# Minibinder variants against a bacterial SH3 domain-containing protein

The target is a bacterial SH3 domain-containing protein, and the sequence used here may be just one domain of it. The site combines strand and loop residues, mostly from the two ends of the chain. The binder is a helical minibinder of 70 residues. All structures and binding outcomes are computational predictions, and none is measured experimentally.

Target sequence: MKFIAIRQHRSEFPNPITFQKGTYLNIGEKYLGENNWDHWFFCTVEGQSGGWVPEQIIDRVDENSGYALENYTAKELEVNAGDELKVDQSLNGWMWCTRIQDGESGWVPENLLVQKLK

Starting binder: SLREVLRKVAAEVEEALEDGEGDRAIRLLRKFNKLANEDEDNNGPSKEDVEFYNELFEYLLEKALPIFRQ

Here is the predicted structure of the unmutated complex.
């Protein structure tokens, strides 16, 4: 699906958590934003400072541990207004996008994106 | 009709842009596209309806993008 970024997005996370399917996850706090229905948990993996991981890719074993169900990175794509994007996945208010101009990929907040009409 | 609904939403987009309400303008643009793209649930639009939706959307983008590119 093709989208257009209406507003710029800049990432504040220089070292996004990144892991492969089957990686052991230390599972910390659930995201407690202003609305209680977010599905993100703060996790750490060996050798990384941690990051937010979608509940959908966690195979929880107990309160504080689990395993990754999929390869995952929290890498964000920085975009400018007017950038054209291909969207491959949507998860918990974020879209995994590939910028058409240069082929770079990453997560973008879906509220900055407008789908191109058919 | 869906055309009249989309004209109303487009007018709201222009109003939000004129008022400097960028967040509201983006939400309304997304609403426009959601309604236009979900028309398949109404047995699909005619070719003329698709052209109308596309022309109106491109007009709205031409108004909105220069504001957000600052």
């Amino acid at each position: 699906m093709k989208f257009i970024a209406i507003r710029q997005h800049r990432s504040e996370f220089p070292n996004p958590i990144t892991f492969q399917k089957g990686t052991y996850l230390n599972i910390g706090e659930k995201y407690l934003g202003e609305n209680n229905w977010d599905h993100w948990f703060f996790c750490t993996v060996e050798g990384q400072s941690g990051g937010w991981v979608p509940e959908q890719i966690i195979d929880r074993v107990d309160e504080n541990s689990g395993y990754a169900l999929e390869n995952y990175t929290a890498k964000e794509l920085e975009v400018n207004a007017g950038d054209e994007l291909k969207v491959d996945q949507s998860l918990n208010g974020w879209m995994w996008c590939t910028r058409i101009q240069d082929g770079e990929s990453g997560w973008v907040p879906e509220n900055l994106l407008v789908q191109k009409l058919k | 009709s869906l055309r009249e609904v989309l004209r109303k939403v487009a007018a709201e987009v222009e109003e939000a842009l004129e008022d400097g309400e960028g967040d509201r303008a983006i939400r309304l643009l997304r609403k426009f596209n959601k309604l236009a793209n979900e028309d398949e649930d109404n047995n699909g639009p005619s070719k003329e309806d698709v052209e109308f939706y596309n022309e109106l959307f491109e007009y709205l983008l031409e108004k909105a993008l220069p504001i957000f590119r600052q």

At the start, binder helix 2 runs from target I6 and R7 along the segment from E110 to L117. Helix 3 lies beside it and also reaches target A81 and G82.

## The target's C-terminal segment

The first design, R30→Q in helix 2, is predicted to bind better than the start and becomes the running best. Both side chains hydrogen-bond to the backbone of target E110 and L113. Arginine only rests against target N111, whereas glutamine bonds to its backbone too, so the shorter amide may fit this stretch more closely.

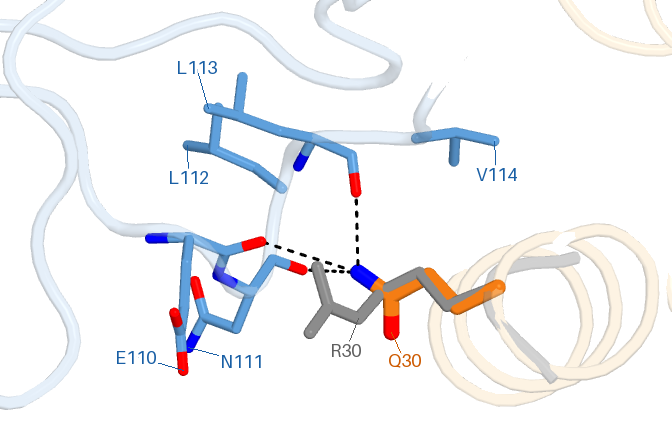
R30→Q beside target E110 to V114, with the old side chain gray, the new one orange and target residues blue. Each close-up shows one of several predicted models, with close polar atoms joined by dashes; the text follows the consensus of the predictions, so the two can differ.

With N54→H and I67→V in helix 3, predicted affinity is higher, and both mutations are carried forward. N54 only grazes target L117 and K118, while H54 lies against L117 and bonds to the K118 backbone. Elsewhere, binder I26 gains target L112, binder N37 bonds to the K118 backbone, and binder A36 leaves L117. Position 67 has no lasting target contact in either form, making H54 the likelier contributor, although neither mutation is tested alone.

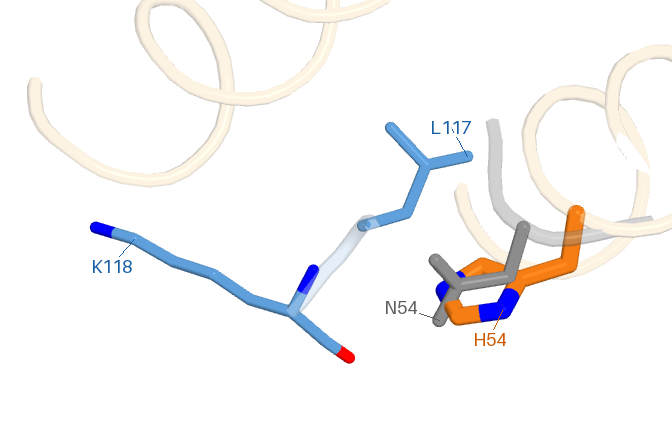
N54→H with target L117 and K118.

## Around target I6 and R7

Pairing I26→Q in helix 2 with H54→I in helix 3 makes predicted binding much weaker, so neither is kept. In the running best, I26 sits against target I6, R7 and L112, and H54 makes a hydrogen bond that an isoleucine side chain cannot. The new design cannot be placed reliably on the target, leaving its contacts unknown.

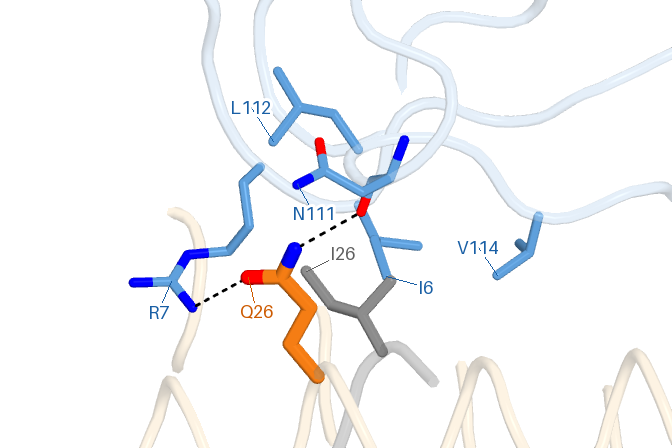
I26→Q with target I6, R7 and L112.

I26→T alone is predicted to bind much worse than the running best. Threonine keeps the contact with target I6 but loses R7 and L112. It is probably too short to span this patch.

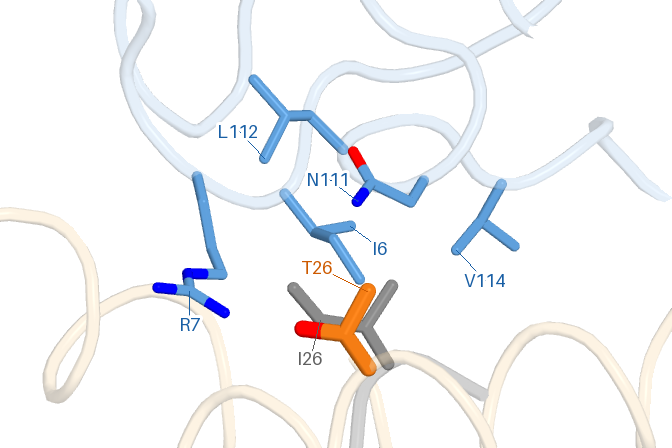
I26→T near target I6, R7 and L112.

For F68→Q in helix 3, predicted affinity is much lower. The phenylalanine ring lies against target I6 and R7, and the glutamine design has no reliable placement to compare with it. Loss of a broad nonpolar surface is a plausible cause.

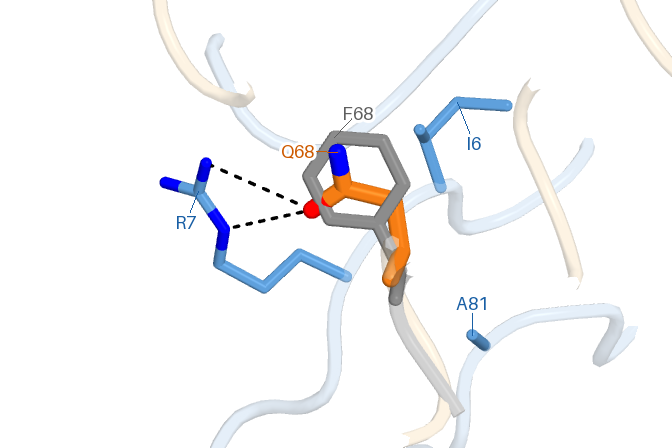
F68→Q with target I6, R7 and A81.

G22→D in helix 2 gives much weaker predicted binding. Either residue only brushes target R7, but other contacts disappear: binder I26 with target L112, binder L29 with target I6, and binder F68 with R7. Adding a charged side chain where there was none may shift the helices against the site.

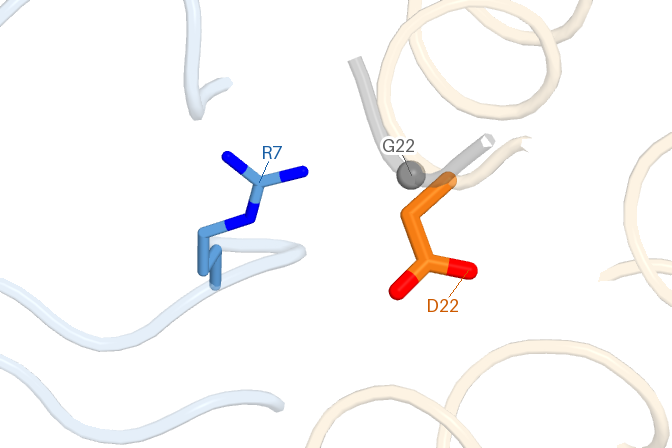
G22→D beside target R7.

## Along target E110 to K118

The design with N37→H in helix 2 is predicted to bind much worse. Asparagine contacts target L117 and K118 and bonds to the K118 backbone. Histidine instead contacts target Q115 and L117 and bonds to the K116 backbone. Binder I26 and L29 also lose target L112 and I6, respectively, suggesting that the ring displaces the helix.

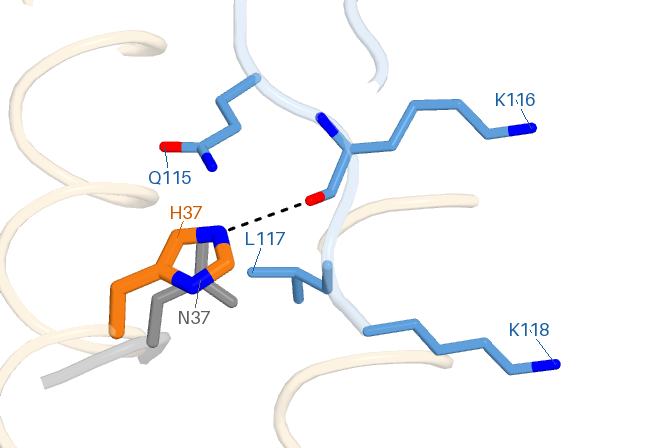
N37→H with target Q115 to K118.

The reversal Q30→R lowers predicted affinity, so Q30 stays. In this background, both residues bond to the backbone of target E110 and L113 and touch V114. The result agrees with the first design, but these contacts do not explain it.

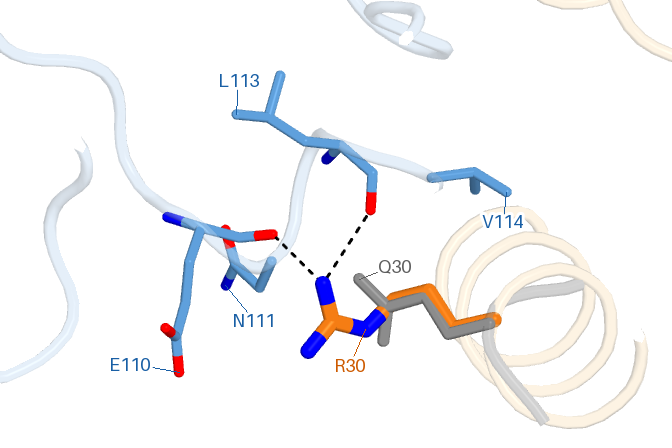
Q30→R with target E110, N111, L113 and V114.

When E40→Q in helix 2 accompanies F57→Y in helix 3, predicted binding is much weaker. Position 40 hardly reaches target K118 in either form. Y57 keeps target L117 and bonds to the Q115 backbone, but gives up the contact F57 makes with V114. Binder N33 also shifts its packing from V114 to Q115, and binder I26 loses target L112. The added hydroxyl may disturb nonpolar packing, though the effects of the two mutations are not separated.

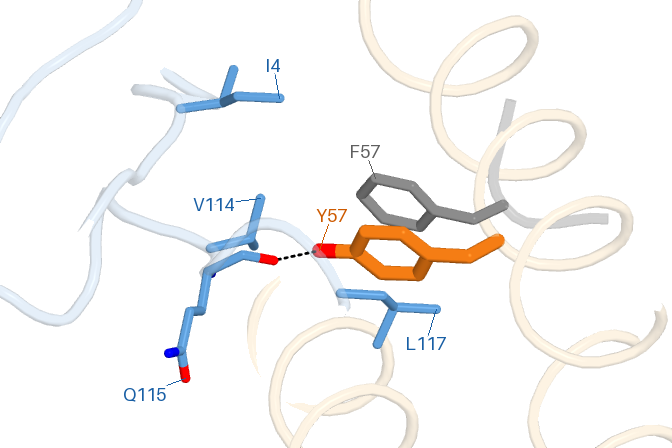
F57→Y with target I4, V114, Q115 and L117.

N33→S in helix 2 is predicted to bind much better and gives the new running best. Serine retains the hydrogen bond to the target Q115 backbone while shedding asparagine's contacts with V114 and L117. Binder A36, D41 and F57 now reach target L117, K118 and K116, respectively. The smaller side chain may let both helices settle closer without sacrificing the bond.

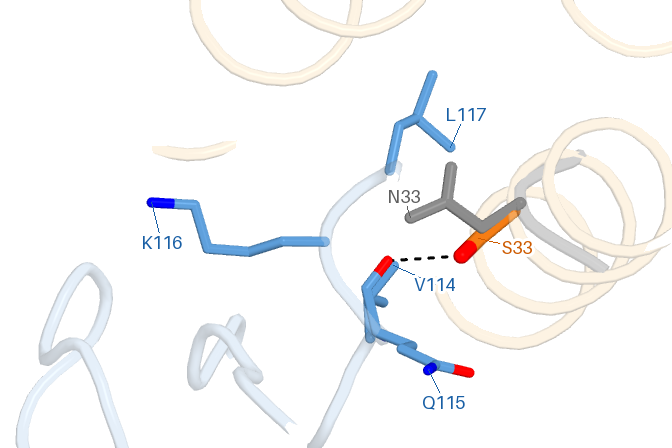
N33→S beside target V114 to L117.

## The nonpolar surface from target I4 to L117

L61→V in helix 3 leaves predicted affinity about the same and is not kept. Leucine skims target I4 and I6, and valine skims only I4, so there appears to be little contact to lose.

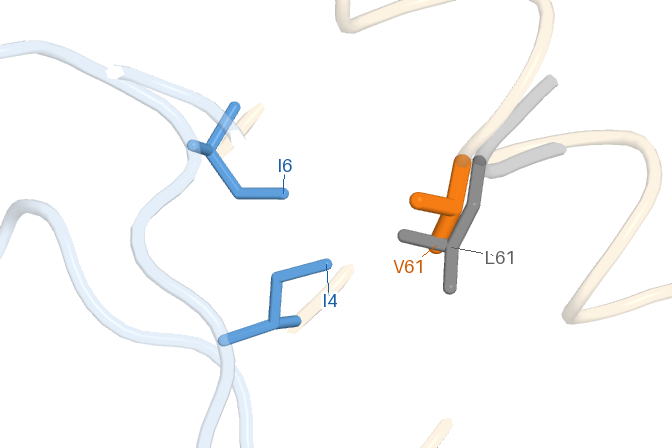
L61→V with target I4 and I6.

With F57→V, predicted affinity is much lower. Phenylalanine covers target V114, K116 and L117, whereas valine makes only glancing contact with I4, I6 and V114. Binder N37 also stops packing against target K118. Valine is nonpolar but apparently too small to stand in for the ring.

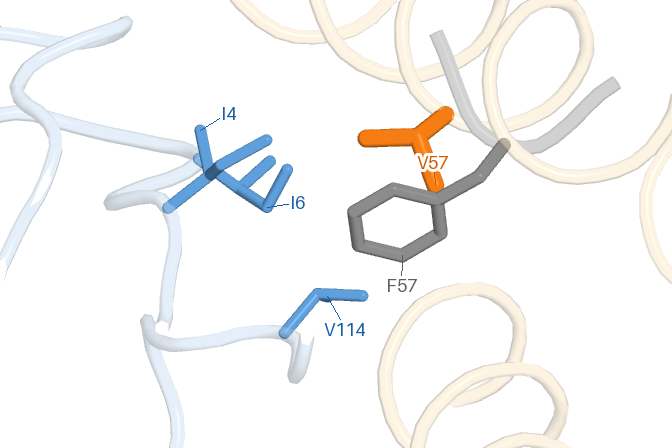
F57→V with target I4, I6 and V114, the old binder superimposed on the new pose.

Predicted binding is essentially unchanged by F32→Q in helix 2, and the running best retains F32. Its faint contact with target L117 disappears with glutamine, consistent with a position at the margin of the interface.

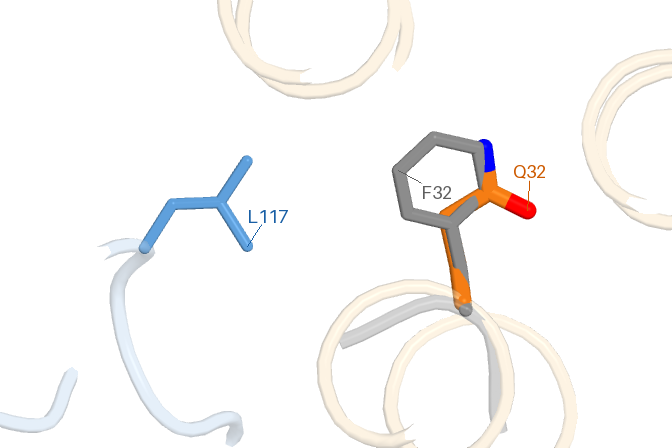
F32→Q near target L117.

## Contacts with target R7, A81 and Q115

I26→Q, now alone and in the S33 background, is predicted to bind worse. Glutamine keeps target I6 but trades packing against R7 and L112 for hydrogen bonds to R7 and the N111 backbone. Nearby, the binder G22 backbone bonds to R7, binder Q30 switches a bond from target E110 to N111, and binder L29 loses target V114. Binder E40 also replaces D41 against target K118. The new polar contacts seem to compensate only partly for the lost packing.

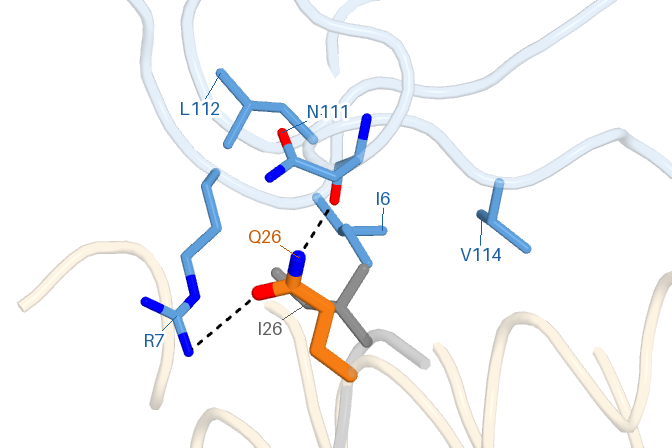
I26→Q with target I6, R7, N111 and L112.

Combining S33→N in helix 2 with R69→H in helix 3 yields much weaker predicted binding. N33 again presses against target V114 and L117, while binder L29 and Q30 lose V114 and binder I26 loses target L112. H69 scarcely reaches target A81, whose backbone R69 hydrogen-bonds to. Renewed crowding at position 33 would fit the earlier single mutation, but the lost bond may also contribute.

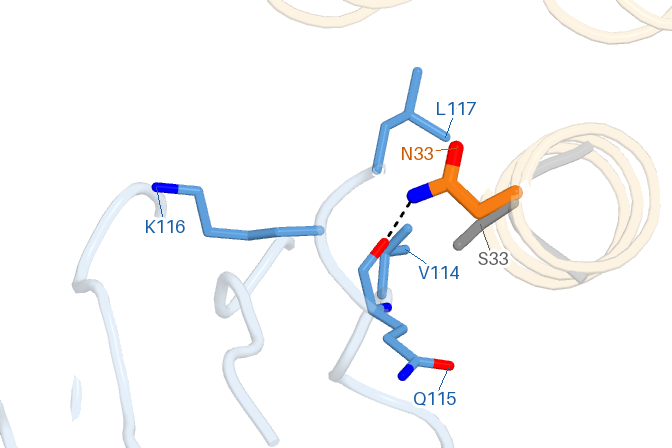
S33→N beside target V114 to L117.

For I26→V together with F68→W, predicted affinity is much lower, and neither is kept. Valine, like threonine, holds target I6 but loses R7 and L112. Tryptophan preserves the contacts of F68 with I6 and R7, while binder N37 loses its packing against target K118. The shorter residue 26 is a plausible cause, though the bulkier ring cannot be excluded.

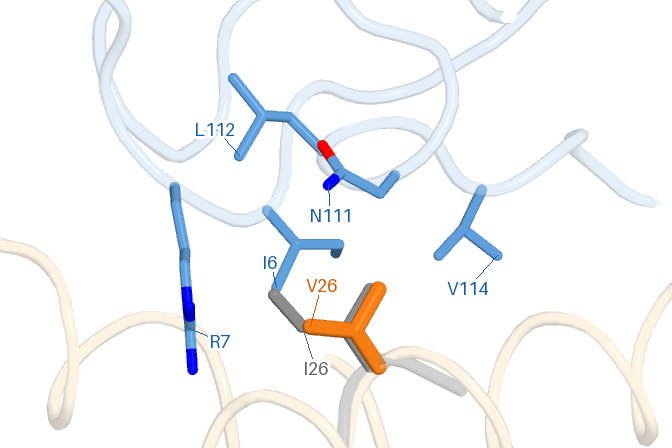
I26→V with target I6, R7 and L112.

## The whole interface

The best design overall carries R30→Q, N33→S, N54→H and I67→V. It is predicted to bind much better than the start, and its interface is modelled with confidence.

Final binder: SLREVLRKVAAEVEEALEDGEGDRAIRLLQKFSKLANEDEDNNGPSKEDVEFYHELFEYLLEKALPVFRQ

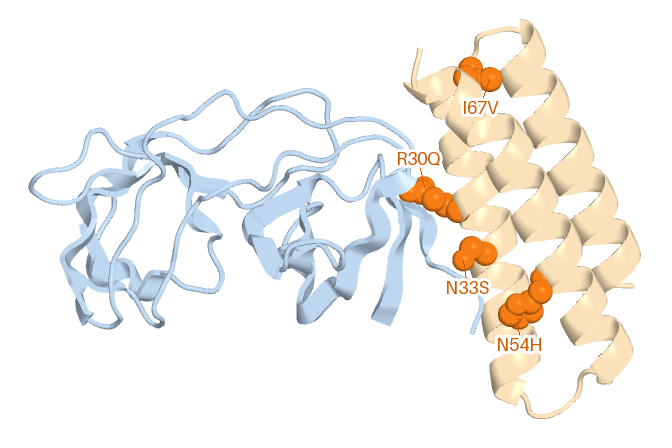
The final complex, with the target pale blue, the binder pale orange and side chains that differ from the start as orange spheres.

The predictions favor a binder that covers the target's nonpolar side chains while hydrogen-bonding to its exposed backbone. For packing, they favor isoleucine at binder position 26 and phenylalanine at 68 over target I6 and R7, with phenylalanine at 57 over target V114 and L117. For backbone bonds along target E110 to K118, they favor glutamine at 30, a small serine at 33, asparagine at 37 and probably histidine at 54. Binder L29 and L65 add packing, D23 and D41 form salt bridges with target R7 and K118, and binder R69 bonds to target A81, though none of these is varied alone.

The predictions disfavor shorter or polar residues at binder position 26, valine at 57, glutamine at 68, aspartate in place of G22, and the larger side chains tried at 30, 33 and 37. The peripheral positions 32 and 61 tolerate the mutations tried. At 26, and possibly at 57, a new hydrogen bond is predicted to be a poor exchange for close nonpolar contact.